# Nanobody variants against a bacterial Fe-S oxidoreductase

The target was a bacterial Fe-S oxidoreductase, or possibly one domain of it: MKNNIFNGQISGRKEIHTKDKIRFDCHPEVACFTRCCKDADMYLYPYDIIRMKKGLGISSDRFLEQYSIQAIRDNPYFPSLMLKMSDDQEKSCPFLSPEGCTIYKDRPFSCRSYPLERAVARSGDENGRKVLYFIMRHSYCLGHKESREWTVTEWIEDQEMELYNEMNDLWVDIDSTFRVNPWGSQGIDSPALKMAFMACFNIDMFKKFIFESSFLSRFDLPGERIEKLKRSDVELMKFGFDWTKFFLTGSGPLVLTRPETDPS

The starting nanobody, numbered sequentially like the target, was: EVQLVESGGGLVQPGGSLTLSCAASGFPVSGNIMAWYRQAPGKKRELVAGIFRAGGKIYMDSVKGRFTISRDNAKNSVYLQMNSLRAEDTAVYYCATDTNGFSFGPDVWGQGTLVTVSS

The two are predicted to dock like this:
Amino acid sequence: MKNNIFNGQISGRKEIHTKDKIRFDCHPEVACFTRCCKDADMYLYPYDIIRMKKGLGISSDRFLEQYSIQAIRDNPYFPSLMLKMSDDQEKSCPFLSPEGCTIYKDRPFSCRSYPLERAVARSGDENGRKVLYFIMRHSYCLGHKESREWTVTEWIEDQEMELYNEMNDLWVDIDSTFRVNPWGSQGIDSPALKMAFMACFNIDMFKKFIFESSFLSRFDLPGERIEKLKRSDVELMKFGFDWTKFFLTGSGPLVLTRPETDPS
Amino acid sequence: EVQLVESGGGLVQPGGSLTLSCAASGFPVSGNIMAWYRQAPGKKRELVAGIFRAGGKIYMDSVKGRFTISRDNAKNSVYLQMNSLRAEDTAVYYCATDTNGFSFGPDVWGQGTLVTVSS
């Protein structure tokens, strides 16, 4: 939250570029190893839910119930989803074990991307997204003193961040639609907000909802896309984003079915 | 009790204009999808225009550029400005609200107001 700004208005921080070097390494021999797994404010993006539930072998509704909390933080009209830390004295990550992170290959974006911080700025025209990069430095982190160097591009590839970046960029567009307060006087208690939350985060329940009702018959969708929704959590989440955008704004790629005959 | 009451229908010549009004009671028009539907004799009810929670608007192709949907939150009302009317626009016009983004159809309907465009 403090420096995770996607609008590109980060003053006082030095921007780095894709060919610039990051000095960083983290491994069990670094004296601070696993310190970042304690007492952390860890925000979860929608795609983090897909990866973490897969790593745990549980449904999205079970993941959200057991491992997440919601709070109003950066967006006053939509809750931020955060990882629920253990109640121990150190407030340890629930996935920290004596052998390290039990879901390491499916870590949330915050754990995966550190020390690289990525922001997307609007340039003010329709061409206009600019990706900005910065280096985050926790005061306790000794990984910055290691000798290993990476370009920004090498770090992104090594940490397998490409799909995380794609999905998080799609999410930022959806999150921005909440900022106009589409919920009316009910605010956070709105049933409409609960539907948007299900469509974006609780994808297994969203899947049940759309397939166990007449939901999909209302939209002009190719049968091949409908089959992909059954088999791919990423495609299902993209559909949830498309629907949320349509549900709130009437915009985007979803088109209502037209039962009437029209030559076009 | 939740109600939608349409008004403003009537007889008009081709090329003329009408403004339909929909007064809502029992819920705010802000925070809901509001829509106009129409039903011509012997035809199914069809979506004419919608205004979404975040202010976006949709129109059926045959009315695009001629009709304008709008919302006045202070008066808790929705309007349909109909210009350049044609005979095929003759129908009963219904105001409706749809909480599910058209996924199951509207939850609440008005009684309807008749628009007749006669040549």

All structures and changes in binding described here came from computation, not experiment.

## 1. Phe52Gly/Ser103Leu

In the nanobody's CDR2, Phe52 lay against target Phe246, Leu248, Thr249 and Gly250. In CDR3, Ser103 touched target Phe215 and hydrogen-bonded to Trp243. Replacing both was predicted to weaken binding, so the starting sequence remained the working design. The candidate could not be placed reliably on the target. Glycine may have removed needed packing, or leucine may have crowded the serine's site.

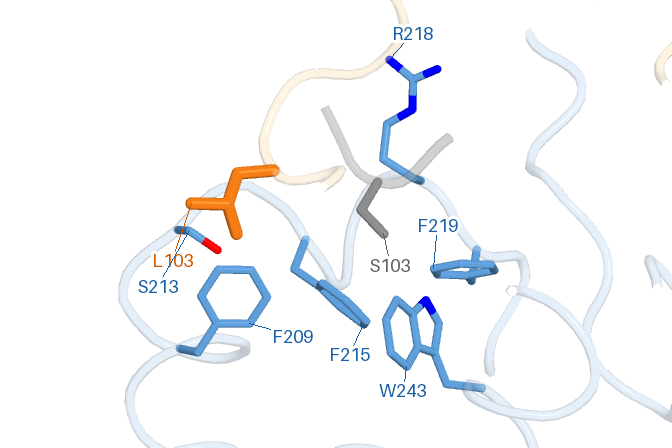
Ser103Leu laid onto the earlier pose near target Phe215 and Trp243, with the old side chain gray, the new one orange and target residues blue. Each close-up shows one of several predicted models, with close polar atoms joined by dashes; the text follows the consensus of the predictions, so the two can differ.

## 2. Gly31Asn/Arg53Phe

Gly31 in CDR1 grazed the target's Pro182–Gly184 loop, while Arg53 in CDR2 contacted target Pro182, Ala192 and Phe247 and shared a backbone hydrogen bond with Leu248. The pair was predicted to be harmful and was dropped. No dependable pose emerged to show which substitution was responsible.

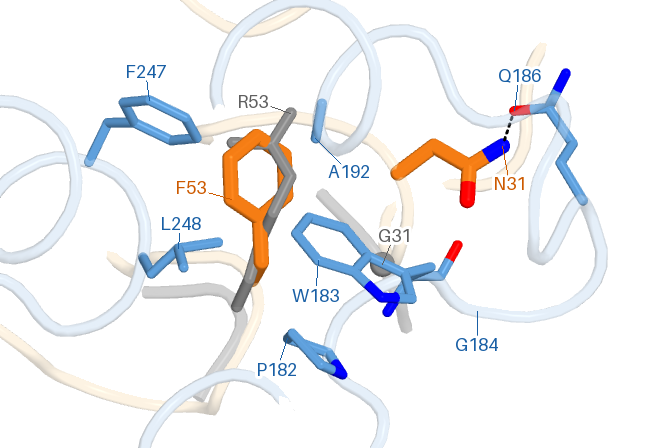
Gly31Asn/Arg53Phe beside target Pro182, Trp183, Gly184 and Phe247.

## 3. Phe52Met/Ala54Leu

Phe52 covered the target's Phe246–Gly250 stretch, where nearby Ala54 touched Thr249 and bonded to the Leu248 backbone. This candidate was predicted to strengthen binding and became the working design. In a shifted pose, Met52 met target Phe247, Thr249 and Gly250. Leu54 kept the backbone bond and reached target Val180, Pro182 and Leu248. Leucine plausibly buried nonpolar surface beyond alanine's reach while flexible methionine accommodated the shift, though neither was tested alone.

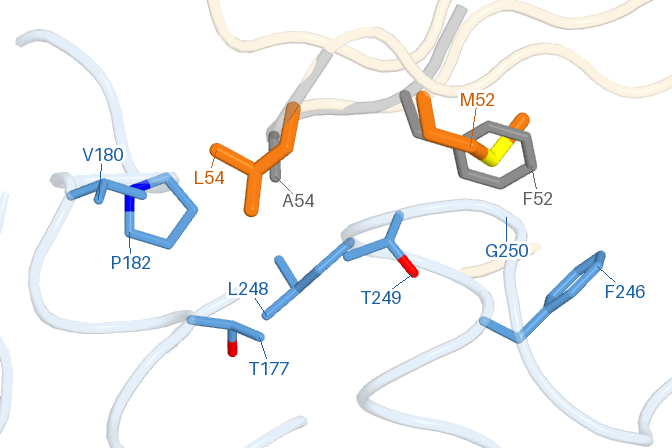
Phe52Met/Ala54Leu with target Val180, Pro182, Leu248 and Thr249.

## 4. Ile33Met/Phe104Leu

Ile33 in CDR1 rested on target Phe247, and Phe104 in CDR3 on target Phe209 and Ser213. Together the substitutions were predicted to be helpful, and both were carried forward. Met33 had no stable partner, Leu104 retained target Phe209, and Leu54 gained target Thr177. An aromatic ring therefore seemed unnecessary at position 104, but the contacts did not clearly explain the gain.

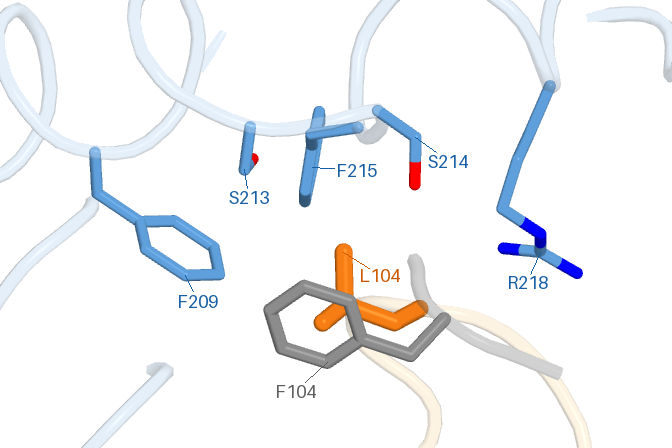
Phe104Leu near target Phe209, Ser213 and Phe215.

## 5. Arg53Leu

Arg53 now hydrogen-bonded to the backbone of target Pro182 and leaned on that residue, Phe247 and Leu248. Leucine alone was predicted to strengthen binding and was retained. It preserved the packing, added target Trp183 and formed a backbone hydrogen bond with Phe247. Binder Pro28 and Asn32 also engaged target Gln186. The largely nonpolar surroundings probably suited leucine better than a charged side chain, which is costly to withdraw from water.

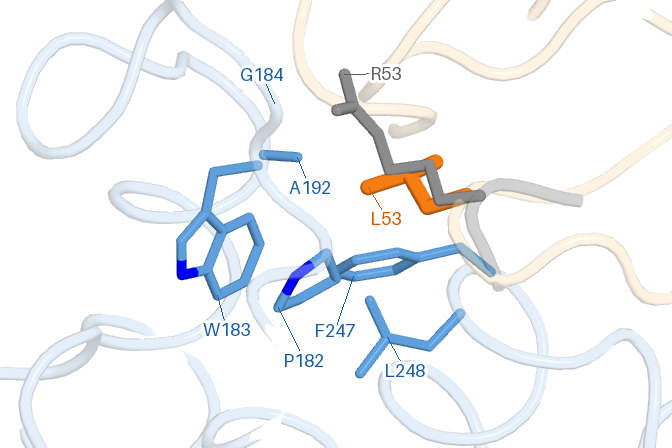
Arg53Leu among target Pro182, Trp183, Phe247 and Leu248.

## 6. Ser30Gly/Asp98Ser

Ser30 in CDR1 only brushed target Trp183 and Gly184, as Asp98 in CDR3 did target Arg218. The substitutions were predicted to be harmless but offered no advantage, and were not kept. Gly30 remained marginal and Ser98 made no lasting contact, suggesting that neither original side chain contributed much.

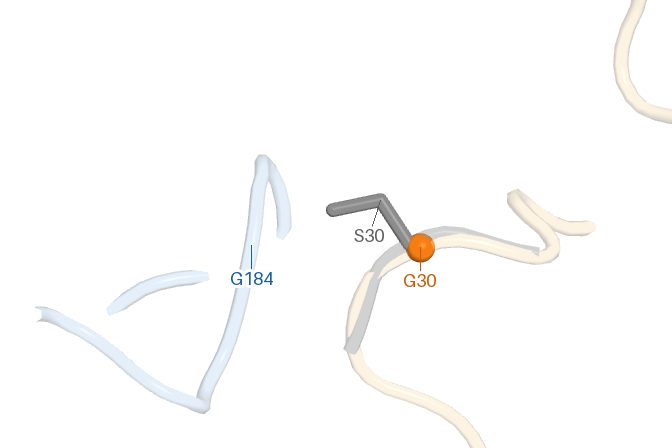
Ser30Gly beside target Gly184.

## 7. Leu53Ile/Gly101Arg

Leu53 sat among target Pro182, Trp183, Phe247 and Leu248, while Gly101 in CDR3 skimmed target Pro191, Ala192, Met195 and Trp243. This candidate was predicted to weaken binding greatly and was discarded. Ile53 lost target Trp183 and the backbone bond to Phe247, and Arg101 found no steady partner. Isoleucine's branching near the backbone may have fitted poorly, or arginine may have brought too much bulk and charge to a hydrophobic patch.

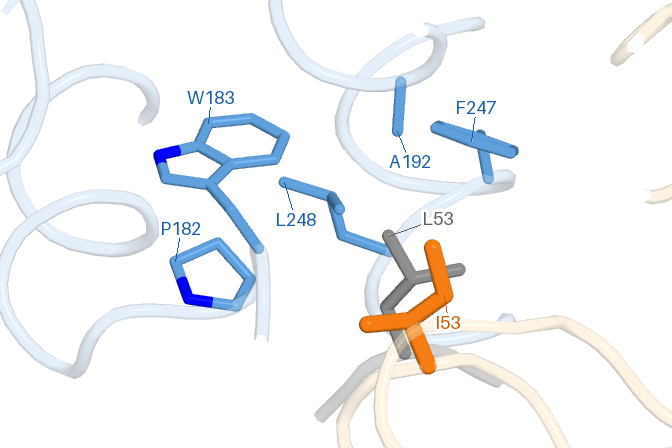
Leu53Ile with target Pro182, Trp183 and Phe247.

## 8. Pro28Thr

Pro28 in CDR1 touched target Gln186. Threonine was predicted to leave binding essentially unchanged, and the working design stayed as it was. Thr28 only grazed target Ser185, and binder Asn32 lost its hydrogen bond to target Gln186, so these contacts appeared dispensable.

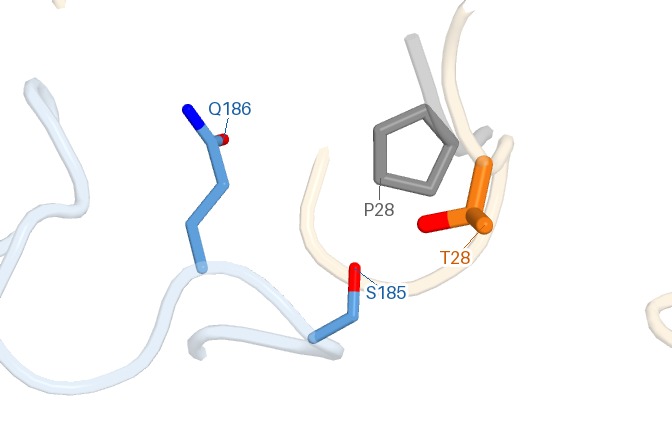
Pro28Thr near target Ser185 and Gln186.

## 9. Met52Asn/Leu54Tyr

Met52 contacted target Phe247 and Thr249, and Leu54 nestled against target Thr177, Val180, Pro182 and Leu248. Their joint replacement was predicted to be very harmful and was rejected. Without a trustworthy pose the cause remained uncertain, but asparagine may have been too short and polar, or tyrosine too large.

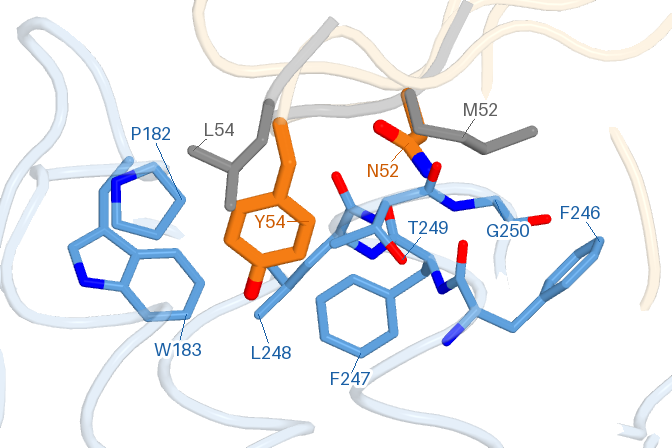
Met52Asn/Leu54Tyr laid onto the earlier pose, with target Pro182, Phe247, Leu248 and Thr249.

## 10. Met52Gln/Gly105Asp

Met52 still lay on target Phe247 and Thr249, whereas Gly105 in CDR3 scarcely reached target Arg218. Binding was predicted to weaken, and neither substitution was kept. Gln52 hydrogen-bonded to the backbone of target Phe246 and Phe247, and Asp105 formed a salt bridge with target Arg218. However, binder Phe102 lost contact with both phenylalanines, and Leu53 lost its backbone bond. The new polar interactions perhaps failed to repay these losses and the cost of shedding water.

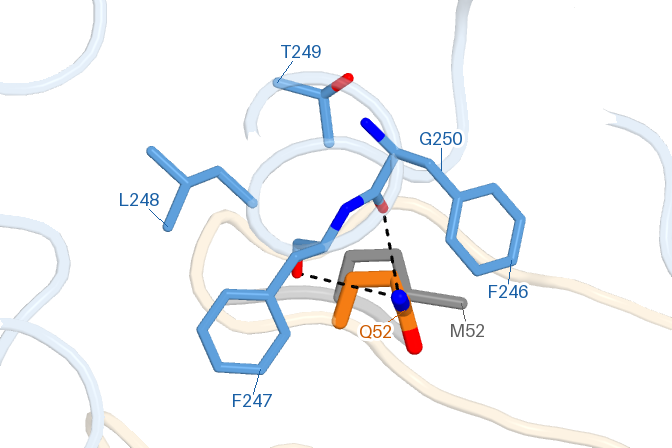
Met52Gln against target Phe246, Phe247 and Thr249.

## 11. Pro28Thr/Met33Ile/Leu104Asn

Pro28 touched target Gln186, Met33 lacked a consistent contact, and Leu104 rested on target Phe209 and Phe215. The combination was predicted to strengthen binding, and all three substitutions entered the working design. The restored Ile33 regained target Phe247, Asn104 hydrogen-bonded to target Arg218, and framework Asp61 formed a salt bridge with target Arg258. Thr28 again only brushed target Ser185. Since it had been neutral alone, the benefit probably arose at position 33, position 104 or both.

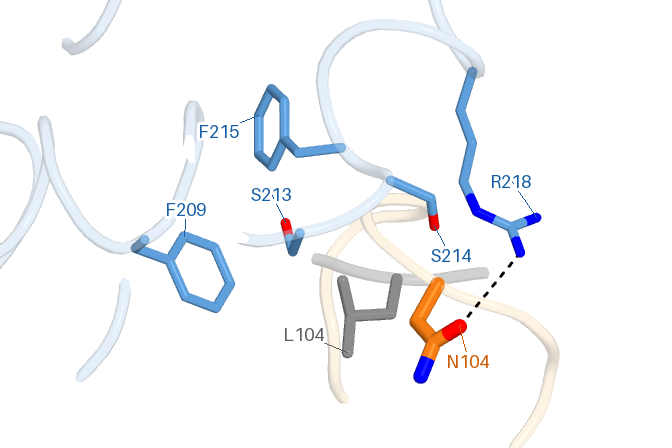
Leu104Asn near target Phe209, Phe215 and Arg218.

## 12. Asn100Phe/Phe102Trp

In CDR3, Asn100 made glancing contact with target Met195 and Trp243, while Phe102 lay against target Phe246 and Leu256. Enlarging both was predicted to be harmful, and the candidate was set aside. The pose moved: Phe100 took over Phe102's partners, and Trp102 settled among target Pro191, Ala192, Met195, Phe209 and Trp243. Binder Met52 and Leu53 lost target Leu248 and Pro182, respectively, suggesting that the rings were accommodated partly at CDR2's expense.

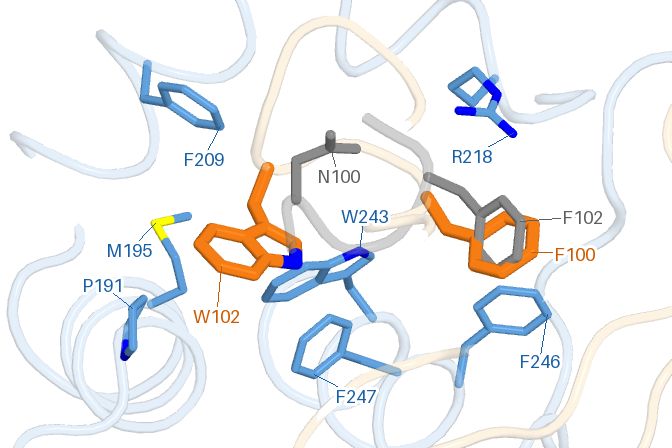
Asn100Phe/Phe102Trp near target Met195, Trp243 and Phe246, with the old binder laid onto the new pose.

## 13. Thr99Trp/Gly101Trp

In the same loop, Thr99 touched target Pro191, and the Gly101 backbone hydrogen-bonded to target Trp243. The two tryptophans were predicted to weaken binding sharply and were not retained. Trp99 made no stable contact. Trp101 met target Ala192, Met195, Trp243 and Phe247, but binder Ser103 and Asn104 both lost their hydrogen bonds to target Arg218. The added bulk likely distorted CDR3.

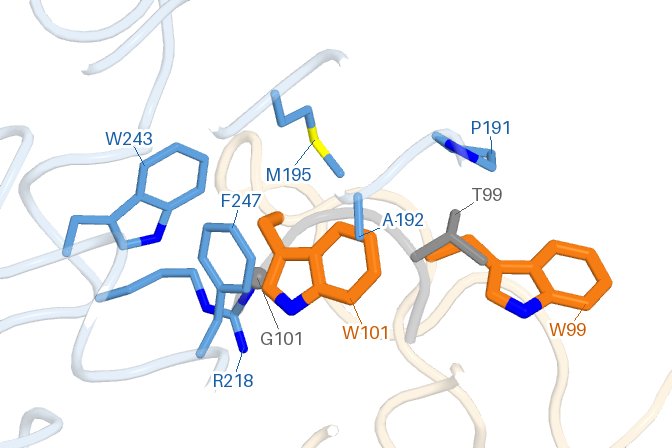
Thr99Trp/Gly101Trp with target Pro191, Met195, Arg218 and Trp243.

## 14. Met52Phe/Ser103Gly

Met52 contacted target Phe247, Leu248 and Thr249. Ser103 touched target Phe209 and Phe215 and bonded through its backbone to Arg218. This pair was predicted to be harmful, leaving the working design unchanged. Phe52 covered target Phe246, Phe247, Thr249 and Gly250. Gly103 kept the backbone bond but lost serine's packing, and Asn104 released target Arg218. Either the rigid ring or a looser CDR3 could have been responsible.

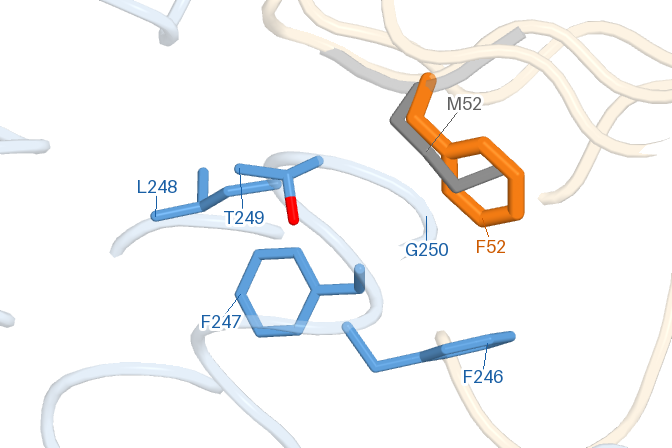
Met52Phe along target residues Phe246 to Gly250.

## The resulting design and the target's preferences

Candidate 11 was the best overall and was predicted to bind far more strongly than the start, from which it differed by Pro28Thr/Phe52Met/Arg53Leu/Ala54Leu/Phe104Asn. Its interface was modelled with confidence, and its sequence was: EVQLVESGGGLVQPGGSLTLSCAASGFTVSGNIMAWYRQAPGKKRELVAGIMLLGGKIYMDSVKGRFTISRDNAKNSVYLQMNSLRAEDTAVYYCATDTNGFSNGPDVWGQGTLVTVSS

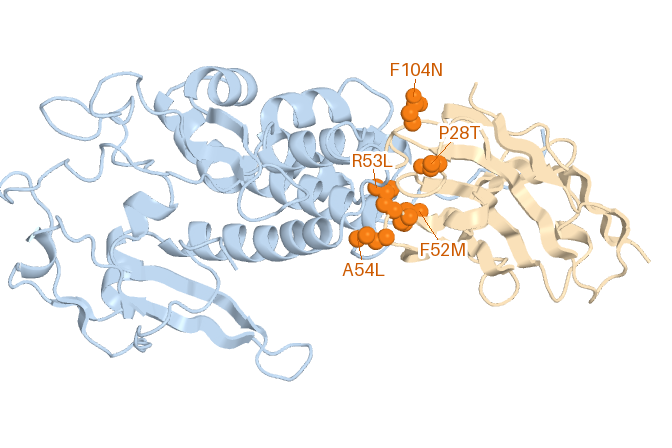
The whole final complex, with the target pale blue, the binder pale orange and side chains that differ from the start as orange spheres.

The predictions favored medium-sized, nonaromatic hydrophobic side chains in CDR2. Binder Met52, Leu53 and Leu54 covered the target surface around Pro182 and Phe247–Thr249, with both leucines bonded to the Leu248 backbone and binder Ile33 and Ile58 packing alongside. Only the benefit of Leu53 was isolated; the other preferences were inferred from combined substitutions.

In CDR3, the predictions favored one aromatic residue, Phe102, against target Phe246 and Leu256, flanked by small or polar residues. Thr99 met target Pro191, Gly101 bonded to target Trp243, and Ser103 and Asn104 bonded to target Arg218. Binder positions 28, 30 and 98 tolerated the changes tried.

The predictions disfavored candidates that introduced aromatic rings at binder positions 52–54, glycine or polar amides at 52, or bulky residues at 99–101, as well as those that replaced Ser103. A new salt bridge or extra packing brought no predicted gain where established CDR2 and CDR3 contacts were lost in exchange.